# Reviewing a minibinder against shikimate kinase

The starting design is a 69-residue, three-helix minibinder set against shikimate kinase from Candidatus Omnitrophota. All structures and effects described here come from computation, not experiment.

Target sequence: MKNIYLVGFMATGKTAVAKILAGRLNLKLVDMDAEIEAREKMPISEIFRLKGEPYFRDLEKGFIKRLARGEGQAVACGGGVFVDPENIGTMKKSGVVICLTSKPETILRRTAADASRPLLNVADPQKKIEELLEKRRPFYAQAHHTIDCDALSVEESAQAVLNILQHERL

Starting design: MSDEEDRRLFSFAEYLYYIVKDNSGEEARKLLEEAGEEFIEKTGSDDPEFIKEVKEFANLFAFLLSLKQ

Predicted starting complex, target first:
Amino acid sequence: MKNIYLVGFMATGKTAVAKILAGRLNLKLVDMDAEIEAREKMPISEIFRLKGEPYFRDLEKGFIKRLARGEGQAVACGGGVFVDPENIGTMKKSGVVICLTSKPETILRRTAADASRPLLNVADPQKKIEELLEKRRPFYAQAHHTIDCDALSVEESAQAVLNILQHERL
Amino acid sequence: MSDEEDRRLFSFAEYLYYIVKDNSGEEARKLLEEAGEEFIEKTGSDDPEFIKEVKEFANLFAFLLSLKQ
Repeated sequence: MKNIYLVGFMATGKTAVAKILAGRLNLKLVDMDAEIEAREKMPISEIFRLKGEPYFRDLEKGFIKRLARGEGQAVACGGGVFVDPENIGTMKKSGVVICLTSKPETILRRTAADASRPLLNVADPQKKIEELLEKRRPFYAQAHHTIDCDALSVEESAQAVLNILQHERL
Repeated sequence: MSDEEDRRLFSFAEYLYYIVKDNSGEEARKLLEEAGEEFIEKTGSDDPEFIKEVKEFANLFAFLLSLKQ
């Protein structure tokens, strides 16, 4: 079975969906961020701070190249993976790329502990997330498929992925 | 802003995300502030729009952290 790469902005549930897919399809679960942290023996925030962004991007690119030589993997990709043209090409040639999306307001609620509180004295955080997503849209649009996860549970999102894979030659 | 500055802002926002993911409380707030200052210094840009965007992203993630508790 080909690799399945889940890409998209942060807080869209990529790891949780990948875990369900791995279990249902008998695939190897790969959480790229977790594997990088395990190999480097430090959190990614510390990798950025101590070793720099170019070092971290090289770790991601090397990991994608290694994954592309294999098959049968359900891969949760970090948010910055699918914006490098080399990674985009490698992933699309070695598997099915599925982008998970959510609306900015959903992303905001998922990153906040209590979304019921009014947003007082803060610059428009929803607008800022919208701007960030819009700048990323040209990259994420290059995925083979996109799933709007806004109204979906993690389980429903995984089922939507499974439905797409039924129509692929896998 | 240039396409290169946009790409740098995307990477910077991702770093802020990992700061909030990996840390909490006053330590996280300190790291967010330091990250914004360092990023402006390292790029050497004096473009007011770029500096504004960096600060707005740092403020966004500081706000998200305050909601996370």

The binder's first helix runs from the target's Lys135 and Arg136, past Arg57, to a patch around Ser45 and Phe48. Its third helix lies along the target's Leu108 to Leu132. Each mutant is compared with the parent sequence, meaning the best design so far.

## 1. R8K and D22E

Binder Arg8 has no steady contact, while Asp22 packs on the target's Pro43 and hydrogen-bonds to Ser45. Following these swaps, the target is predicted to be bound better than by the parent sequence, so both are kept.

Lys8 also stays clear. Glu22 retains the old contacts and adds a hydrogen bond to the target's Ile44 backbone. Its longer reach may explain the gain, though neither swap is tested alone.

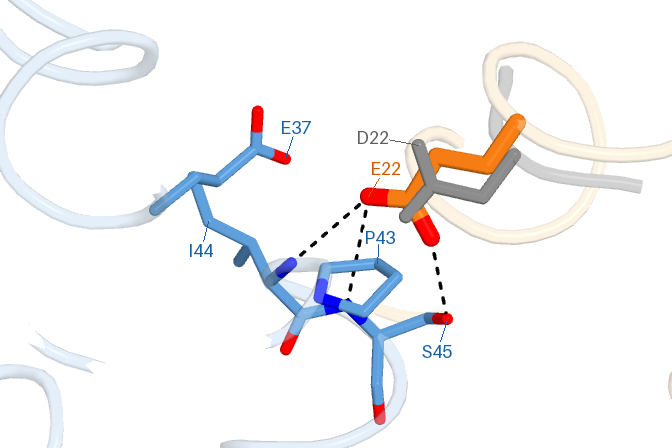
D22E beside target Glu37, Pro43, Ile44 and Ser45, with the old side chain gray, the new one orange and the target's residues blue. In every panel, a dashed line is a polar contact in that particular model; the description keeps to bonds found in a majority of the models.

## 2. Y18A

Binder Tyr18 hydrogen-bonds to the target's Asp33 and packs on Asp33, Ile44, Ser45 and Phe48. The mutant is predicted to bind less strongly than the parent sequence, which stays.

Ala18 reaches only Ile44 and Ser45. The site probably needs the ring to fill it, the hydroxyl to meet Asp33, or both.

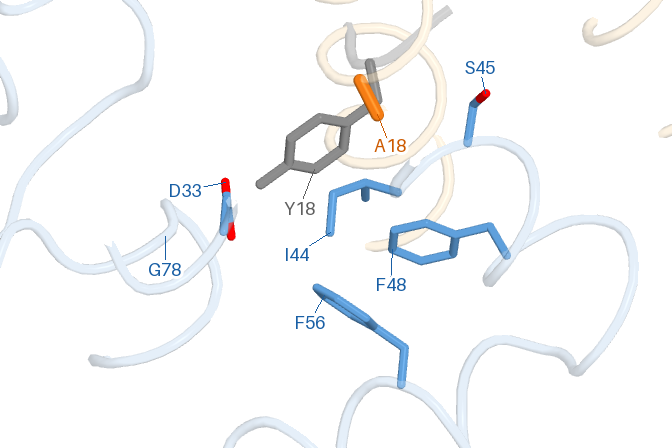
Y18A with target Asp33, Ile44, Ser45 and Phe48.

## 3. K42R

Binder Lys42, on the second helix, has no steady contact. My read of the prediction is no real difference in affinity, and the swap is set aside.

Arg42 only grazes the target's Arg49, apparently too lightly to matter.

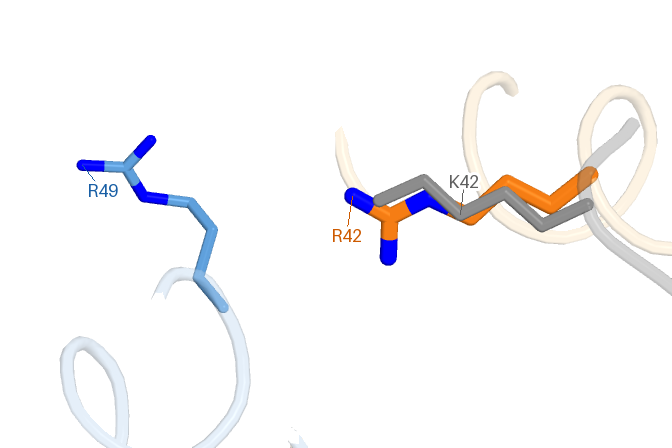
K42R with target Arg49.

## 4. L67F

Binder Leu67, late in the third helix, rests on the target's Ala112 and Ala115. With this swap, the target should be bound about as well in the model, so the parent sequence stands.

Phe67 packs on Ala112 alone; the larger ring seems to find no extra surface.

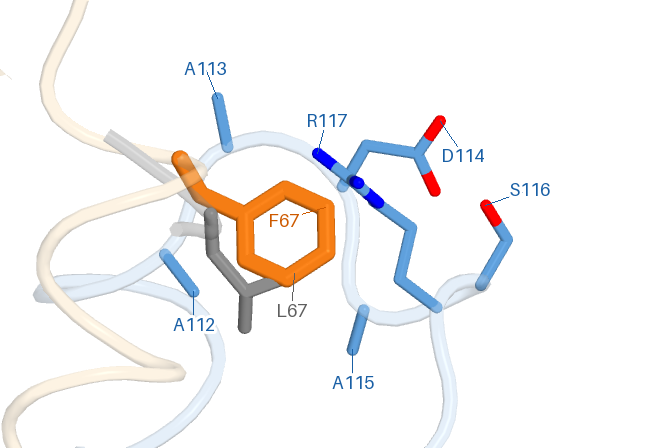
L67F with target Ala112 through Arg117.

## 5. E22W

Binder Glu22 hydrogen-bonds to the target's Ser45 and to the backbone of Ile44 and Ser45. Predicted binding is weaker for the mutant, and Glu22 stays.

The mutant cannot be placed with confidence, so its contacts are unknown. Tryptophan plausibly fails to replace a carboxylate that accepts hydrogen bonds from the backbone.

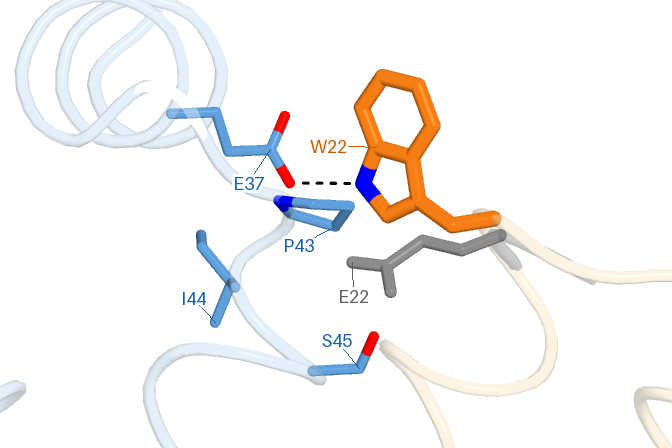
E22W with target Glu37, Pro43, Ile44 and Ser45.

## 6. D6E and F63Y

Binder Asp6 forms a salt bridge with the target's Lys135, and Phe63 packs on Leu119 and Pro125. The model points to no real change in affinity, and neither swap is kept.

Glu6 preserves the bridge, Tyr63 adds the target's Pro118 and Val122, and binder Arg7 pairs with target Glu53. These additions bring no evident benefit.

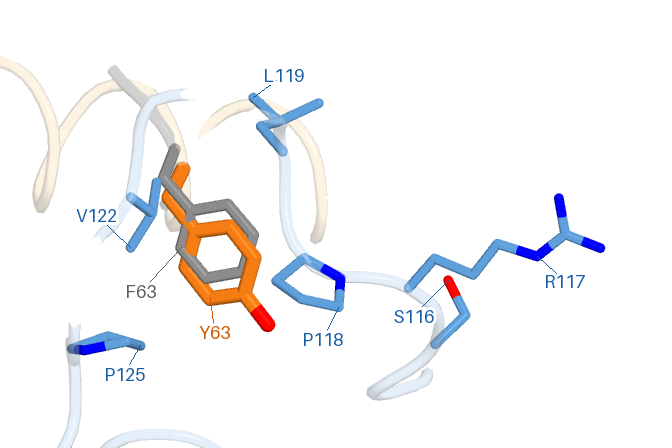
F63Y with target Pro118, Leu119, Val122 and Pro125.

## 7. Y15W

Binder Tyr15, on the first helix, packs on the target's Ser45 and Phe48. After the swap, the target is expected to be bound better, and the mutant becomes the parent sequence.

Trp15 extends the packing to Arg49 and hydrogen-bonds to the Ser45 backbone. The indole likely suits this patch by combining a broad face with an NH donor.

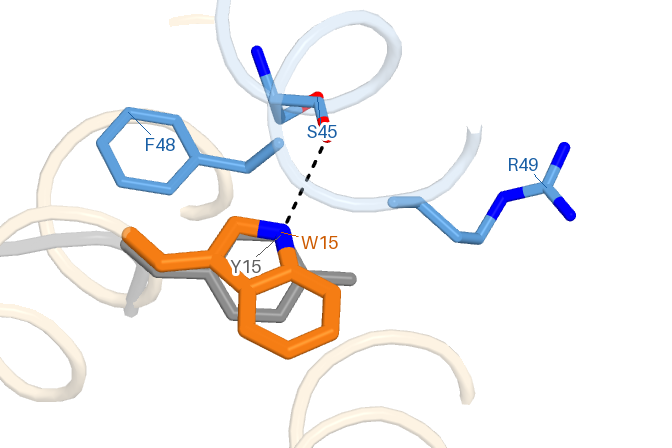
Y15W with target Ser45, Phe48 and Arg49.

## 8. F10K

Binder Phe10 lies against the target's Leu132 and Lys135. The mutant binds less strongly in the prediction and is dropped.

Lys10 makes no steady contact, and binder Phe63 loses the target's Pro125. A positive charge is probably unwelcome beside the target's Lys135 and Arg136, whose aliphatic stems offer a surface for nonpolar packing.

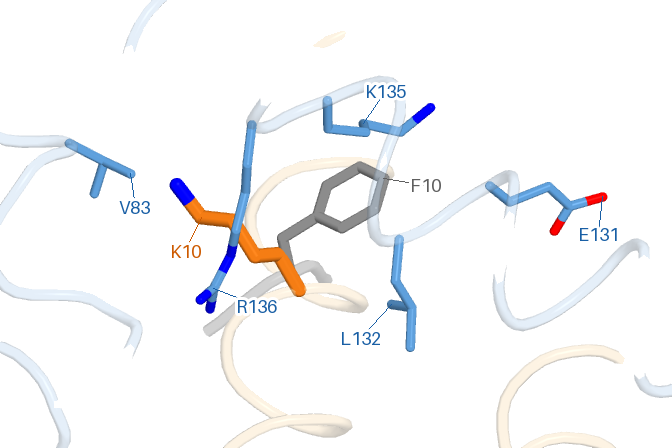
F10K with target Val83, Leu132, Lys135 and Arg136.

## 9. F63M and L67Y

Binder Phe63 packs on the target's Pro125, while Leu67 brushes Leu108 and Thr111. I read the computed affinity as essentially unchanged, so the parent sequence remains.

Met63 meets the target's Leu119 and Pro125, and Tyr67 covers Thr111, Ala112 and Ala113. This end of the third helix appears tolerant of different bulky side chains.

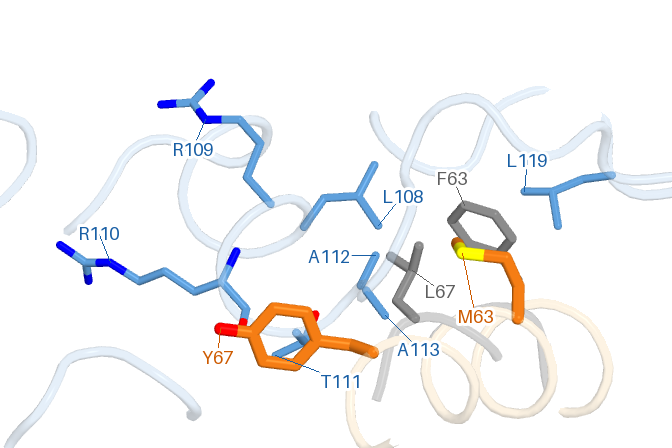
L67Y and F63M with target Leu108, Thr111, Ala112, Ala113 and Leu119.

## 10. E14D and K42R

Binder Glu14 forms salt bridges with the target's Arg57 and Arg136 and packs on Phe48, but sits near Glu60. Lys42 grazes the target's Arg49. Together the swaps are predicted to improve binding, and both go forward.

Asp14 keeps both bridges while leaving Phe48 and the like charge of Glu60. Arg42 hydrogen-bonds to the target's backbone at Phe48 and Arg49, and binder Tyr18 gains target Phe56. K42R alone was neutral in an earlier parent sequence, which hints at the shorter acid, but Arg42's new bonds may also contribute.

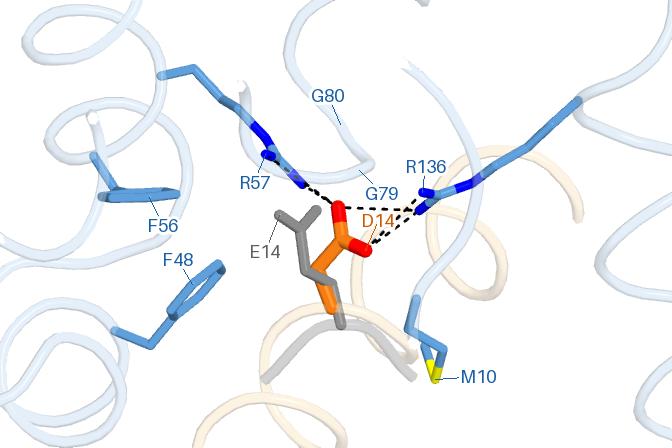
E14D with target Phe48, Phe56, Arg57 and Arg136.

## 11. Y17H, E53I, F57W and L60M

Binder Tyr17 packs on target Met10. On the binder's third helix, Glu53 pairs with target Lys128, Phe57 packs on Lys128 and Leu132, and Leu60 on Pro125, Lys128 and Ile129. The mutant is predicted to bind far less strongly and is discarded.

His17 still meets target Met10, but Ile53 loses the salt bridge, Trp57 trades Lys128 for Lys135, and Met60 loses Ile129. A weakened hold around the target's Lys128 is a plausible cause, though no single swap can be blamed.

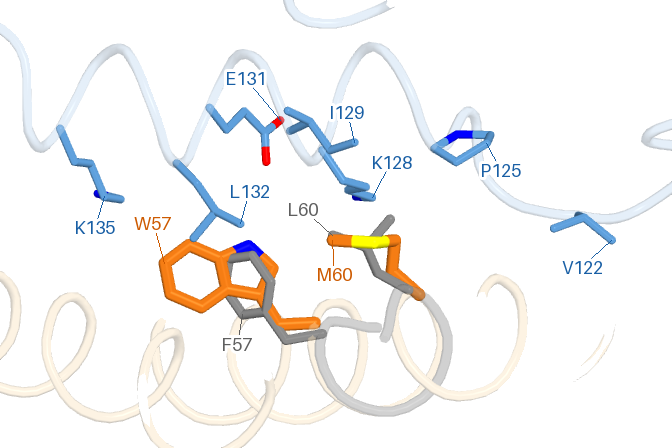
L60M and F57W with target Pro125, Lys128, Ile129, Leu132 and Lys135.

## 12. F10W and F57M

Binder Phe10 packs on the target's Val83, Lys135 and Arg136, with a backbone hydrogen bond to Arg136. Phe57 rests on the target's Lys128 and Leu132. My reading is a probable loss of modelled affinity, so neither swap stays.

Trp10 keeps those contacts and adds the target's Phe139, while Met57 loses Lys128. That loss echoes the previous mutant, but the bulk of Trp10 could also be responsible.

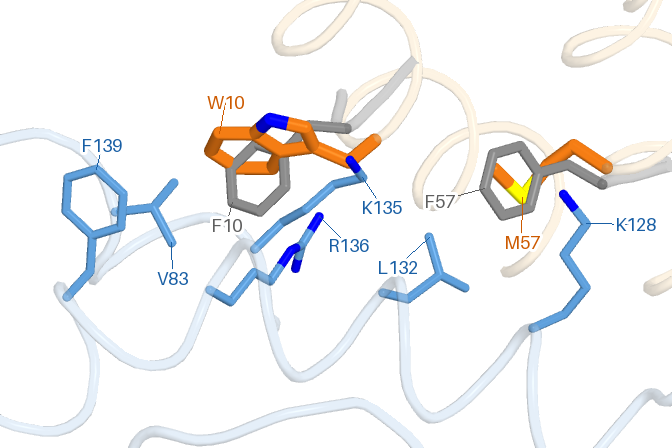
F10W and F57M with target Val83, Lys128, Leu132, Lys135, Arg136 and Phe139.

## 13. K68R

Binder Lys68, near the C-terminus, has no steady contact. Following the swap, predicted binding matches that of the parent sequence, which is retained.

Arg68 only skims the target's Thr111 and Ala112, probably too loosely to help.

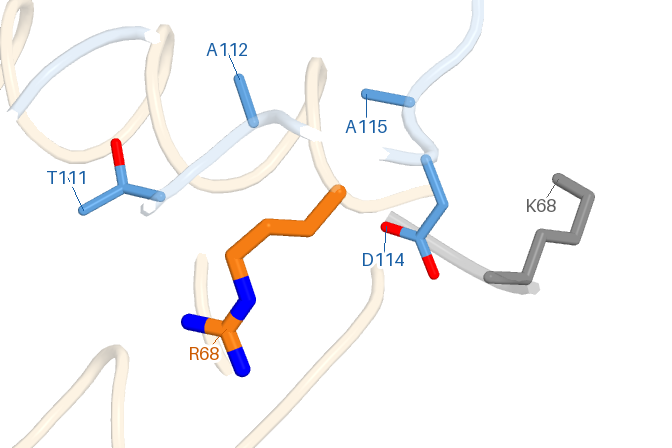
K68R with target Thr111, Ala112, Asp114 and Ala115, the old binder laid onto the new pose.

## 14. F10M, D14E, N59S and L67Q

Binder Phe10 sits on the target's Val83, Lys135 and Arg136, and Asp14 bridges Arg57 and Arg136. Asn59 brushes the target's Asn121 and Val122, and Leu67 packs on Arg117. The mutant is computed to bind more weakly, and all four swaps are dropped.

Met10 exchanges the target's Val83 for Leu132 and loses the backbone hydrogen bond to Arg136. Ser59 stays marginal, and Gln67 moves to target Thr111. Glu14 again approaches the target's Glu60, a repulsion that may contribute, although the effects cannot be separated.

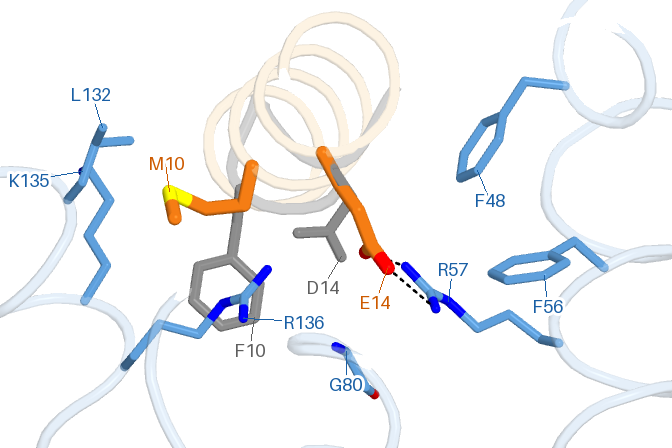
D14E and F10M with target Phe48, Arg57, Leu132, Lys135 and Arg136.

## 15. S66K

Binder Ser66, on the third helix, has no steady contact. The prediction suggests a gain in affinity, and Lys66 joins the parent sequence.

Lys66 makes no steady contact either, and binder Ser11 stops packing on target Glu53. The contacts do not explain this result.

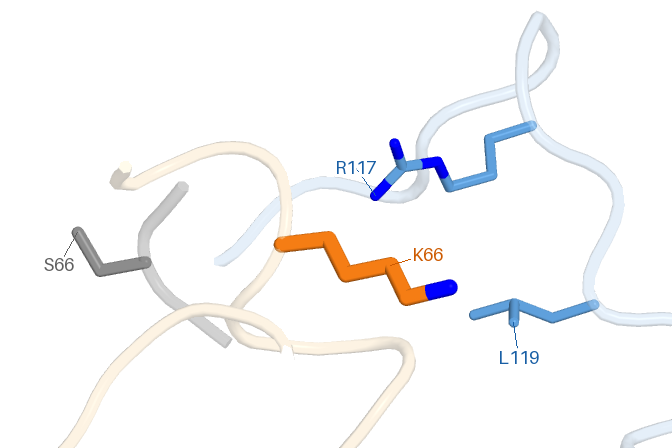
S66K with target Arg117 and Leu119, the old binder laid onto the new pose.

## 16. N23Y and L31R

Neither binder Asn23, in a loop, nor Leu31, on the second helix, steadily touches the target. With both swapped, the target is expected to be bound equally well, so the parent sequence stands.

Tyr23 grazes the target's Pro43, Ser45 and Glu46. Arg31 forms a salt bridge with Glu46 but lies near the target's Arg49, so attraction and repulsion may cancel.

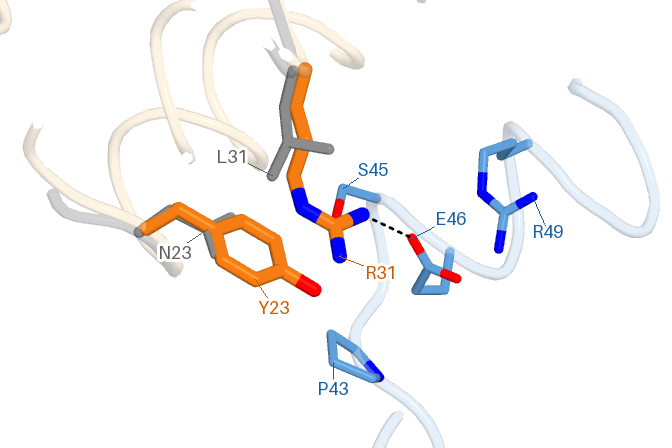
N23Y and L31R with target Pro43, Ser45, Glu46 and Arg49.

## 17. F10M, E38L, L64I and K68R

Binder Phe10 packs on the target's Val83, Lys135 and Arg136, and Leu64 on Thr111 and Ile129. Binder Glu38 and Lys68 have no steady contacts. The mutant is predicted to bind more strongly and becomes the parent sequence.

Met10 packs on the target's Lys135 and Arg136, with a backbone hydrogen bond to the latter. Leu38 reaches target Arg49, Ile64 meets Leu108 and Thr111, and Arg68 hydrogen-bonds to the Thr111 backbone and packs on Ala112. Elsewhere, binder Tyr17 gains target Thr111, while Lys21 loses a salt bridge to target Asp33.

K68R was neutral alone and F10M appeared in a mutant predicted to be weaker, so the credit belongs to the combination.

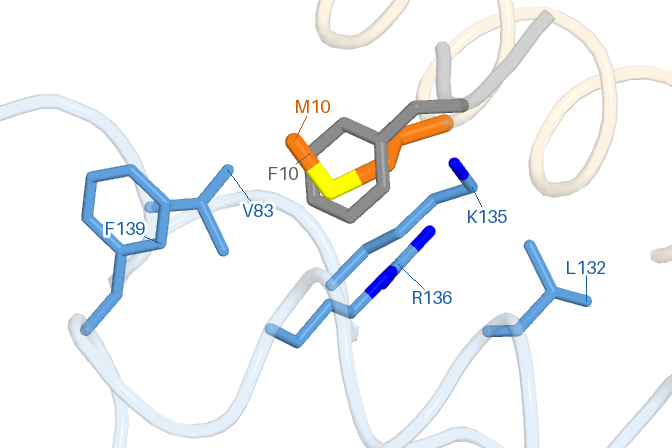
F10M with target Val83, Leu132, Lys135, Arg136 and Phe139.

## 18. L31R and L32I

Binder Leu31 and Leu32 both lack steady contacts. I see no real difference in computed affinity, and neither swap is adopted.

Arg31 again pairs with the target's Glu46, Ile32 stays clear, and binder Met10 loses its packing on target Arg136. With no repulsion from Arg49 seen this time, the bridge may simply be worth little, as exposed ones often are.

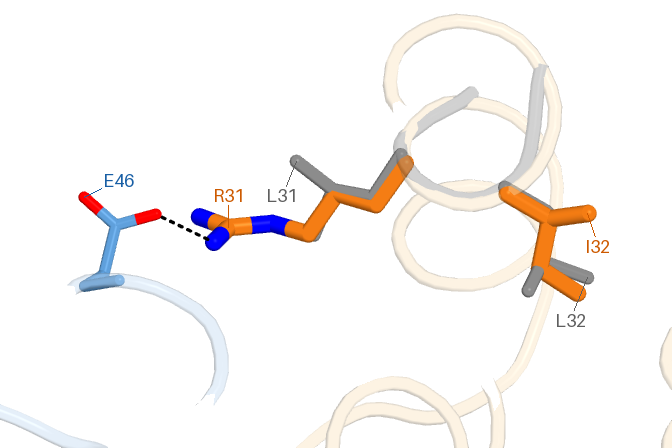
L31R and L32I with target Glu46.

## 19. A13V

Binder Ala13, on the first helix, packs on the target's Leu132. Following the swap, the target is predicted to be bound worse, so Ala13 stays.

Val13 still touches Leu132, but binder Glu56 and Leu60 stop packing on the target's Lys128. The branched side chain may crowd a tight spot and displace the third helix.

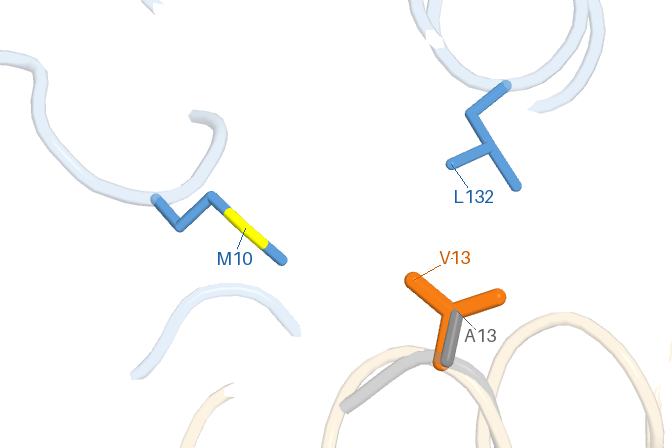
A13V with target Met10 and Leu132.

## What the predictions favor

The best design is mutant 17, carrying R8K, F10M, E14D, Y15W, D22E, E38L, K42R, L64I, S66K and K68R. It is predicted to bind far better than the starting design, with a confidently modelled interface.

Final design: MSDEEDRKLMSFADWLYYIVKENSGEEARKLLEEAGELFIERTGSDDPEFIKEVKEFANLFAFILKLRQ

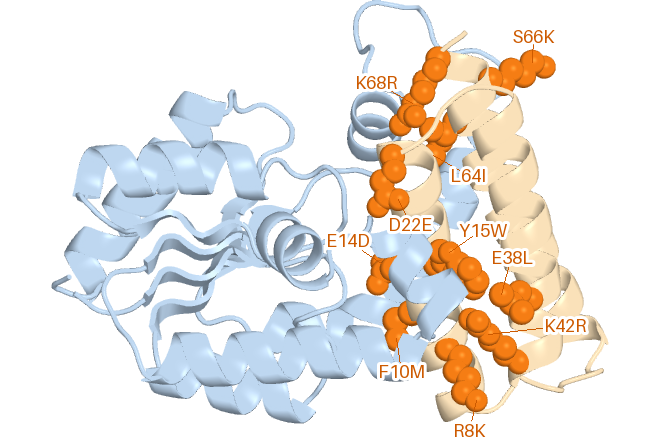
The final complex, with the target pale blue, the binder pale orange and side chains that differ from the start as orange spheres.

The predictions favor a first helix that grips the target's Ser45 and Phe48 patch with two aromatics, Trp15 and Tyr18, and offers Glu22 to the Ile44 and Ser45 backbone. They favor a short acid at binder position 14, between the target's Arg57 and Arg136 and clear of Glu60. Binder position 13 is best left small, and position 10 nonpolar, as phenylalanine or methionine.

On the third helix, the favored designs keep binder Glu53, Glu56, Phe57 and Leu60 around the target's Lys128, though none of these is tested singly. Binder Leu38, Arg42, Ile64 and Arg68 extend the interface but help only as members of combinations, while positions 63 and 67 accept several bulky residues.

The predictions argue against lysine at binder position 10, valine at 13, alanine at 18 and tryptophan at 22. Glancing contacts at the rim and a salt bridge to the target's Glu46 bring no predicted gain.